# Shaping a nanobody against a BrnT family toxin

A phenylalanine sits near the C-terminus of this bacterial BrnT family toxin, offering a large aromatic ring in a loop just beyond a helix. Around it, the site takes in strands and helices that mix hydrophobic and charged side chains.

Target sequence: MNNKNKFEWDENKRQSNIDKHGIDFEDAIQIFEDRMRVEAPSSQKGEERYITFGVVNEVVLAVVYTNRNNVKRIISARVAHENERRIYYFQE

Starting nanobody: QVQLVESGGGSVQAGGSLRLSCAASGTTLGIVIMGWFRQAPGKEREGVAALRTQDGRTYYADSVKGRFTVSLDNAKNTVYLQMNSLKPEDTALYYCAALAVELSPNDQGVNLKYWGQGTQVTVSA

Predicted starting complex, target first:
């Protein structure tokens, strides 16, 4: 069963993310095509969450997601802050 | 919380080699960069070498390129700095550093920086 990279989200969260950050989750999921992306897991009580820094359309985004039944559930997406971009572009 | 412990410092004559180690312990999930800084007396702390833990990409200061190598042993959560062809100007207190990202309850990433206590490297002419 190959359900990797399947995505879901709360539609109200998708709309509020567009209103707040100008980023549609349907576009933000392209971040997972960036093999140079940086992922940072969080082992908090309850649901596992991850933040990912990666490039979508030449802009570094920060995408928060969780894994749910082999599906990535997108929670938020925004343009990365400068300190986060520095993490992503870390080479030489 | 993350604790960083350096070892391997010491005195060596110019041209010699030393290998520094930095073991990370505690809540090491979320560490995305590990690396080395140094500070000589009367000078500002400077970055020496670092690597991204996920893919092993490295950075080196120009003054150490070709002489120093940073590497990671994921099984031991330990980063190393192999220092070859040492010069007197490499004399400094060497610090291990780690950068971690942690998610807040509000789904915001928080950058956390951790420092070791430092290990002295002295290179005599």

All structures and outcomes here come from computation, and no affinity has been measured. Numbering runs sequentially along each chain rather than following an antibody scheme. Each step mutates the parent, the best nanobody so far. The starting design has no reliably modelled binding mode.

## Step 1: R52E + Y59H

With R52E + Y59H, predicted affinity decreases. These CDR2 mutations reverse a charge and shrink an aromatic ring. Neither parent nor variant docks convincingly, so contacts cannot explain the result. The parent stays.

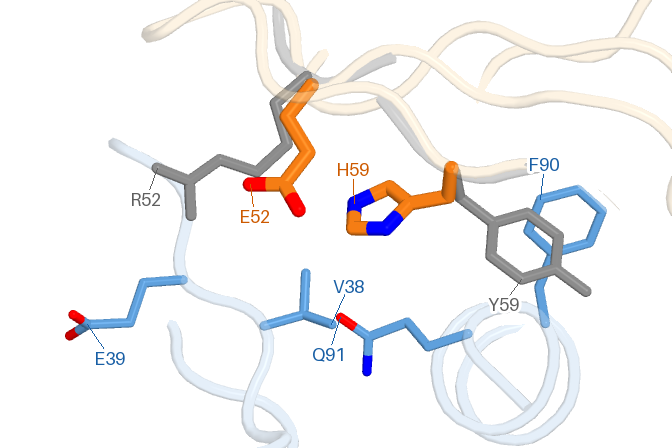
R52E + Y59H near target V38, E39, F90 and Q91, with the old binder laid onto the new pose; old side chains are gray, new ones orange and target residues blue. Dashes in these pictures mark polar contacts in a single prediction; a bond that most other predictions lack is treated as absent in the text.

## Step 2: R52L + R57Q

Predicted affinity decreases with R52L + R57Q, which removes two positive charges from CDR2. The binding mode is still uncertain, leaving no structural explanation, and the starting design remains the parent.

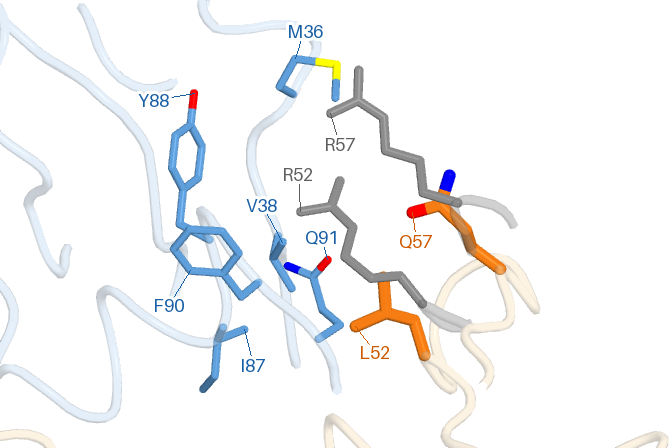
R52L + R57Q with target M36, V38, I87, Y88, F90 and Q91.

## Step 3: A50Y + Q108E

A50Y + Q108E increases predicted affinity, and a credible complex emerges. In CDR2, Y50 rests against target F90, while in CDR3, E108 forms a salt bridge with target R78. Aromatic packing and charge pairing are both plausible contributors, though we cannot separate them. Both mutations are carried forward.

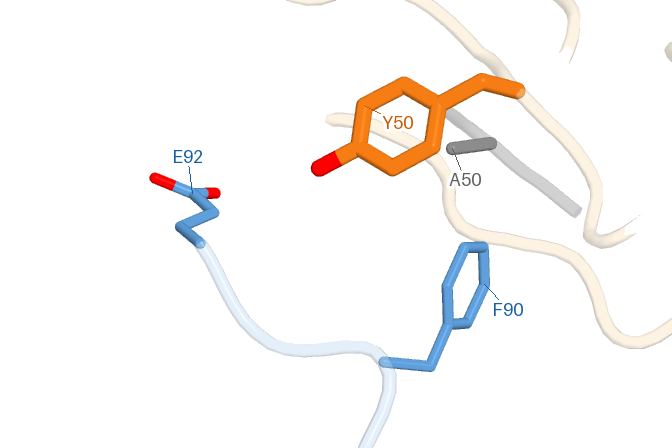
A50Y with target F90 and E92.

## Step 4: L29K + Y59N

L29K + Y59N leaves predicted affinity about the same. In CDR1, L29 lay against target P41 and S42, whereas K29 makes a salt bridge with target E48. N59 still touches target F90, as the tyrosine did, and binder V32 gains contact with target V38. The changes may roughly balance. The parent is retained.

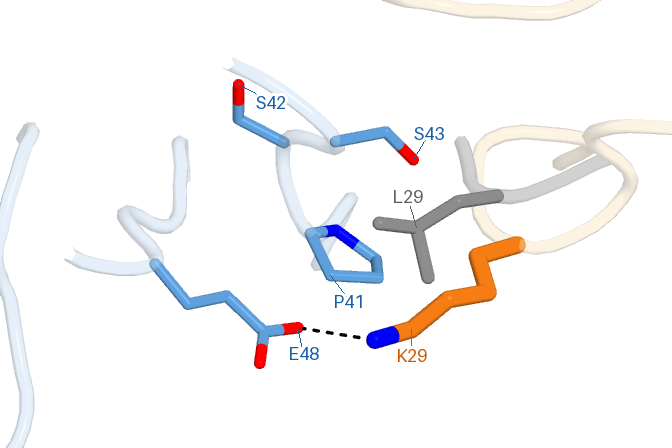
L29K with target P41, S42, S43 and E48.

## Step 5: V32W + G109A

For V32W + G109A, predicted affinity increases. V32 in CDR1 only grazed the target, but W32 spreads across target V38, E39, A40, I51, F53 and I87. The broad indole ring probably covers this largely hydrophobic patch better than valine can. In CDR3, A109 turns glycine's glancing contacts into packing against target I51 and a backbone hydrogen bond to target R78.

Binder I33, L99 and D107 also gain packing, although binder E108 loses its salt bridge to target R78. This variant becomes the parent.

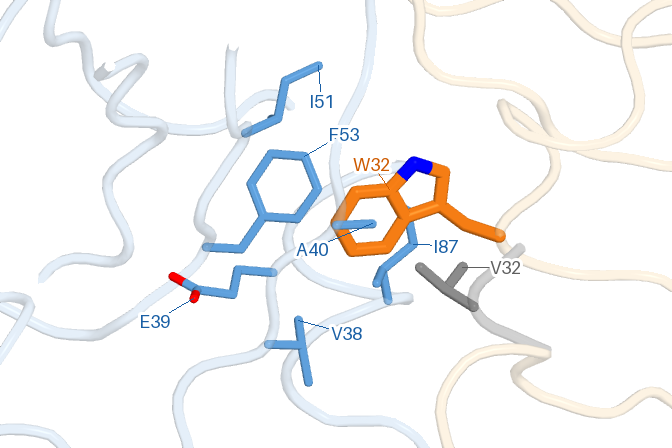
V32W with target V38, E39, A40, I51, F53 and I87.

## Step 6: P105W + N111D

P105W + N111D brings a large decrease in predicted affinity. Both positions lie in CDR3. In the parent, P105 has no persistent target contact, and N111 lies against target E84 and hydrogen-bonds to it. The variant cannot be placed reliably, so neither mutation can be singled out. Both are dropped.

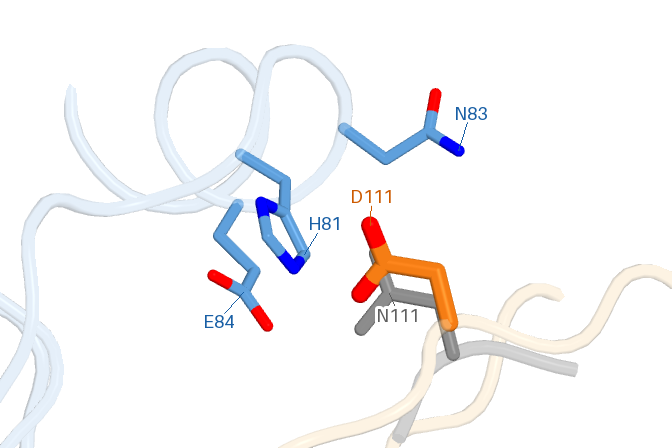
N111D with target H81, N83 and E84, the variant laid onto the earlier design's pose.

## Step 7: D107E + N111D

Predicted affinity decreases under D107E + N111D. E107 in CDR3 keeps the aspartate's salt bridge to target R49, packing with target I75 and backbone hydrogen bond to target S76. D111 loses the hydrogen bond to target E84 and puts a like charge beside it. Binder W32 also loses contact with target E39, A40 and I51. Either loss could matter, and the parent is unchanged.

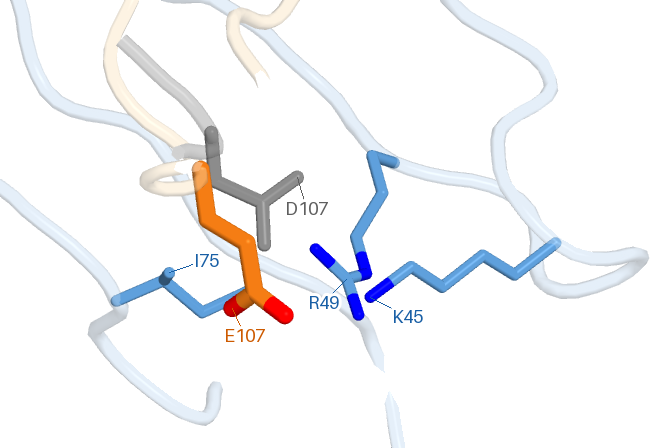
D107E with target K45, R49 and I75.

## Step 8: N106D + N111D

With N106D + N111D, predicted affinity increases. N106 in CDR3 had no lasting contact, and D106 just brushes target K13. D111 still sits beside the negative target E84, but now hydrogen-bonds to target H81. Binder I33 gains packing with target R86, and binder K113 with target N83, while binder R52 loses a hydrogen bond to the backbone of target Y88.

The histidine bond may offset the repulsion, and the added negative charge may suit the basic residues nearby. Since N111D also appeared in two unfavorable pairs, its effect cannot be judged alone. Both mutations join the parent.

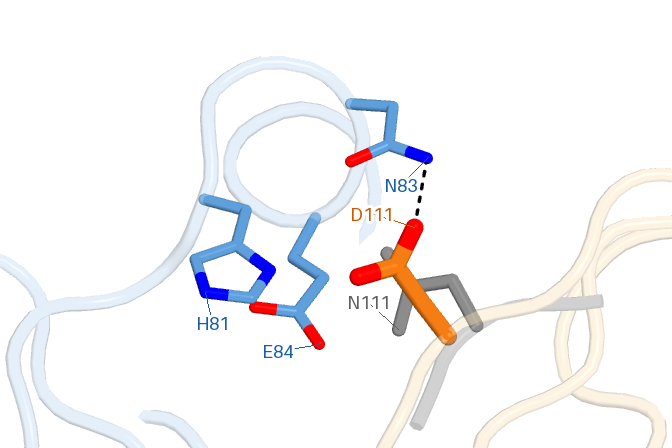
N111D with target H81, N83 and E84.

## Step 9: P105W + D107E

P105W + D107E sharply decreases predicted affinity. In this parent, P105 makes a backbone hydrogen bond to target K45, and D107 engages target R49, I75 and S76. The variant has no dependable binding mode to compare. Both pairs containing D107E have fared poorly, hinting that the shorter acid fits better. The parent stands.

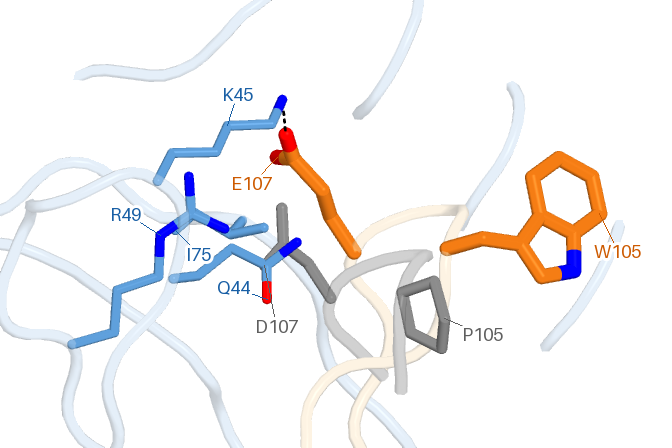
D107E + P105W with target Q44, K45, R49 and I75.

## Step 10: R52H + L103S

A large decrease in predicted affinity follows R52H + L103S. H52 preserves the arginine's contacts with target V38 and F90 and its hydrogen bond to the backbone of target I87. The bigger change is in CDR3, where L103 nestled among target S42, R49, I51 and V64. S103 replaces that packing with hydrogen bonds to target S42, Q44 and R49.

Hydrogen bonds must compete with water, and these probably do not repay the lost hydrophobic burial, though R52H may share the cost. Neither mutation is kept.

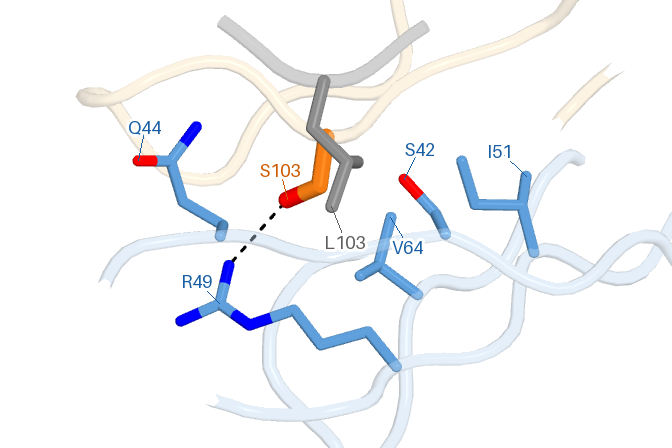
L103S with target S42, Q44, R49, I51 and V64.

## Step 11: V101F + P105T

With V101F + P105T in CDR3, predicted affinity decreases substantially. V101 fitted against target I51 and F53. F101 keeps F53 but leaves I51, reaching target E84 and I87 and making a backbone hydrogen bond to target S43. T105 loses the bond to target K45, and binder D111 loses its bond to target H81. The larger ring, the loss of proline's rigidity, or both may rearrange the loop. We keep the parent.

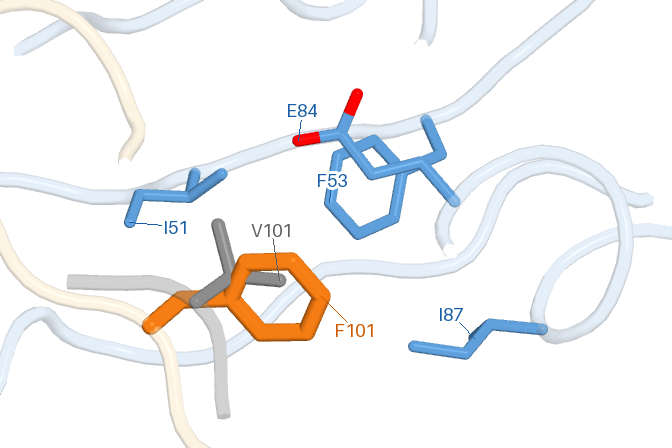
V101F with target I51, F53, E84 and I87.

## Step 12: R52N + R57V

R52N + R57V decreases predicted affinity. Both new side chains still touch target F90, but N52 loses the contact with target V38 and the hydrogen bond to the backbone of target I87. Binder W32, I33 and Q54 also shed packing. Arginine's combination of length and hydrogen-bond donors may be hard to replace at position 52. The parent stays.

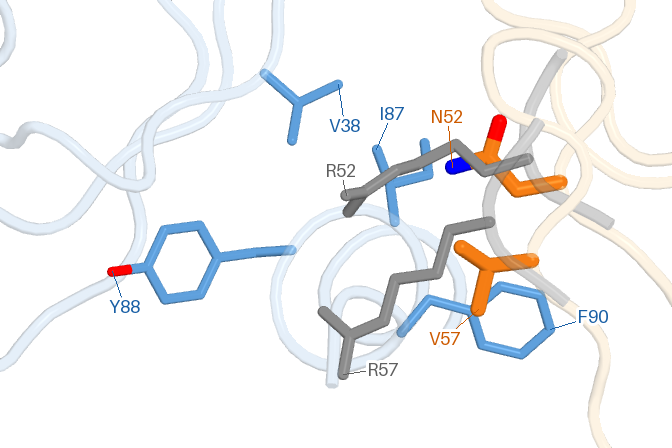
R52N + R57V with target V38, I87, Y88 and F90.

## Step 13: T53R + P105W

Predicted affinity is essentially unchanged by T53R + P105W. Position 53 in CDR2 makes no lasting target contact with either side chain. W105 gives up the backbone bond to target K45, while binder Y50 gains a hydrogen bond to target R86. Tryptophan is therefore tolerated at 105 in this pair, suggesting that the losses in steps 6 and 9 depend on context. The variant is not adopted.

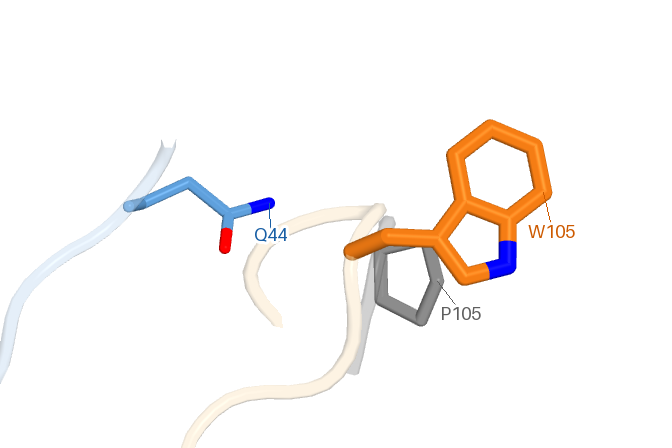
P105W with target Q44.

## Step 14: T53R + A100T

T53R + A100T makes no appreciable difference to predicted affinity. Neither position 53 nor position 100 in CDR3 holds a contact with the target before or after, which probably explains the tolerance. Binder I33 loses contact with target R86 at little apparent cost. The parent is retained.

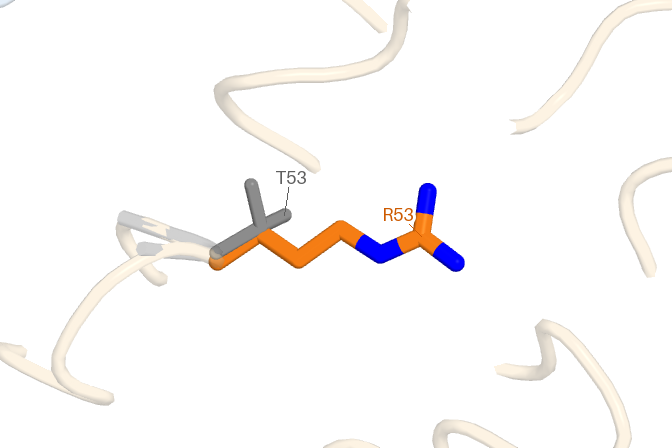
T53R, with no target residue close enough to be drawn.

## Step 15: Y50A + A109G

Y50A + A109G restores two starting residues, and predicted affinity decreases. A50 still touches target F90, and G109 keeps the backbone hydrogen bond to target R78. However, packing is lost between binder W32 and target I51, binder I33 and target R86, and binder K113 and target N83. Tyrosine's bulk or alanine's stiffer backbone may help position these other residues. Y50 and A109 remain.

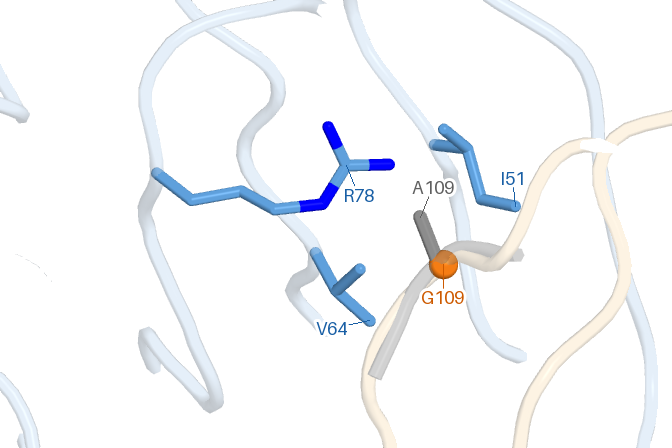
A109G with target I51, V64 and R78.

## Step 16: Y50G + A109E

For Y50G + A109E, the decrease in predicted affinity is large. G50 scarcely reaches target F90. E109 gains a salt bridge to target R78 but loses the backbone hydrogen bond, and binder V101 and D107 lose their links to target I51 and S76, respectively. The salt bridge apparently cannot compensate for weaker aromatic packing and a disturbed CDR3. The variant is set aside.

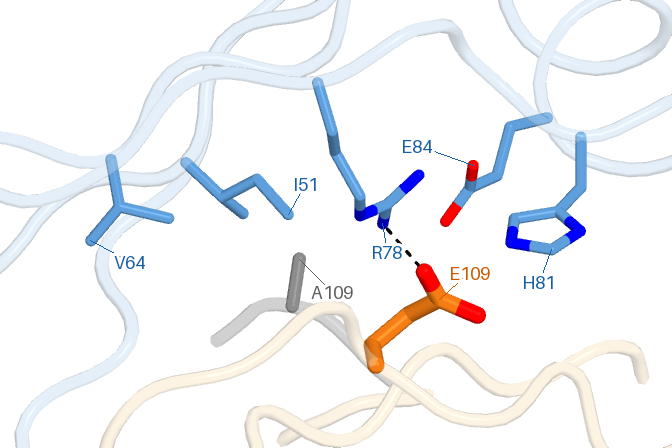
A109E with target I51, V64, R78, H81 and E84.

## Step 17: R52Y + E108R

R52Y + E108R greatly decreases predicted affinity, and no trustworthy complex remains. In the parent, E108 forms salt bridges with target K13 and K20 and a hydrogen bond with target H21. Arginine would plausibly be repelled there. Replacing R52 also puts its contacts with target V38, I87 and F90 at risk, so the cause may be shared. The parent stays.

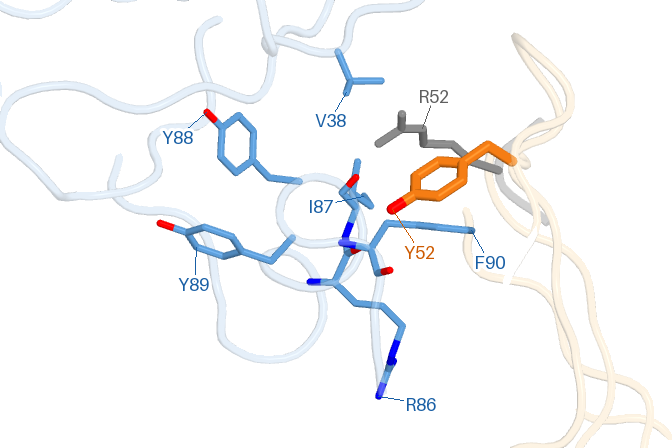
R52Y with target V38, R86, I87, Y88, Y89 and F90, the variant laid onto the earlier design's pose.

## Step 18: W32L + D111K

With W32L + D111K, predicted affinity decreases steeply and the nanobody shifts on the target. L32 retains target V38, A40 and I87 but no longer reaches E39, I51 or F53. Like valine, leucine seems too small to span the patch. K111 removes the like-charge pairing with target E84, yet forms no salt bridge to it and loses the bond to target H81, lying against target N83 and I87 instead. Both mutations are rejected.

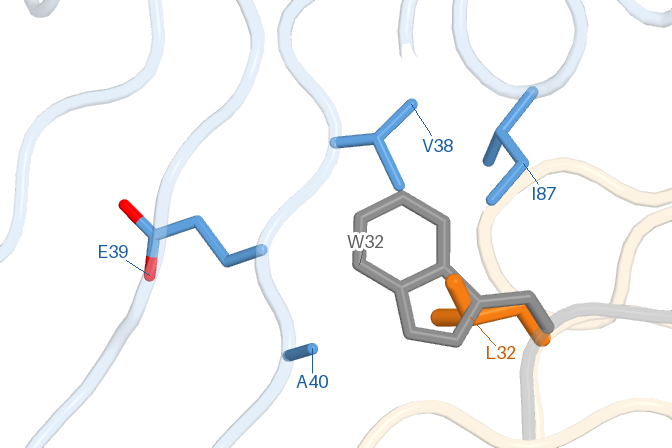
W32L with target V38, E39, A40 and I87, the old binder laid onto the new pose.

## The resulting design

The best design is the parent from step 8, carrying V32W + A50Y + N106D + Q108E + G109A + N111D. Its predicted affinity is far higher than that of the starting nanobody, and its modelled interface is moderately confident.

Final nanobody: QVQLVESGGGSVQAGGSLRLSCAASGTTLGIWIMGWFRQAPGKEREGVAYLRTQDGRTYYADSVKGRFTVSLDNAKNTVYLQMNSLKPEDTALYYCAALAVELSPDDEAVDLKYWGQGTQVTVSA

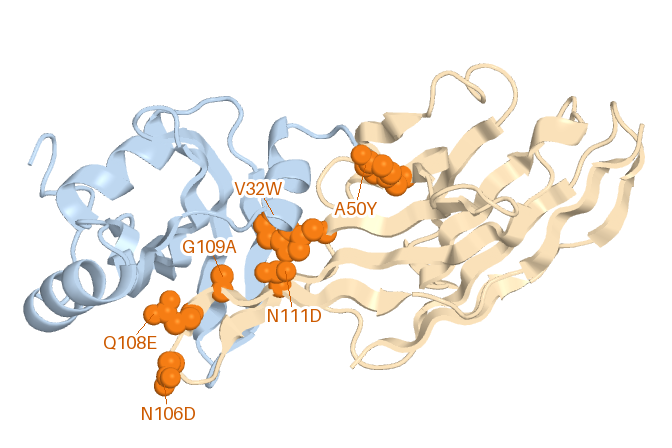
The final complex, with the target pale blue, the binder pale orange and side chains that differ from the start as orange spheres.

## What this target wants from a binder

Every step changes two residues, so preferences at single positions are inferences.

The predictions favor hydrophobic coverage of the target's strands and the adjoining helix. Binder position 32 suits a large aromatic spanning target V38, I51, F53 and I87. Beside it, a compact V101 meets target I51 and F53, and L103 reaches target I51 and V64. Target F90 is surrounded by binder I33, Y50, R52, R57 and Y59. Here the models prefer tyrosine at 50 and arginine at 52, where every replacement tried belongs to an unfavorable pair.

In CDR3, the predictions favor acids facing basic residues: binder D107 at target R49, and binder E108 at target K13, K20 and H21. Alanine suits 109, with its backbone bond to target R78. Binder D111, bonded to target H81, is favored only alongside D106. Binder positions 53 and 100 appear tolerant.

The modelled results argue against shrinking 32 or 50, enlarging 101, making 103 polar, lengthening 107, or putting positive charge at 108 or 111. They also caution against giving up close packing for a new hydrogen bond or salt bridge.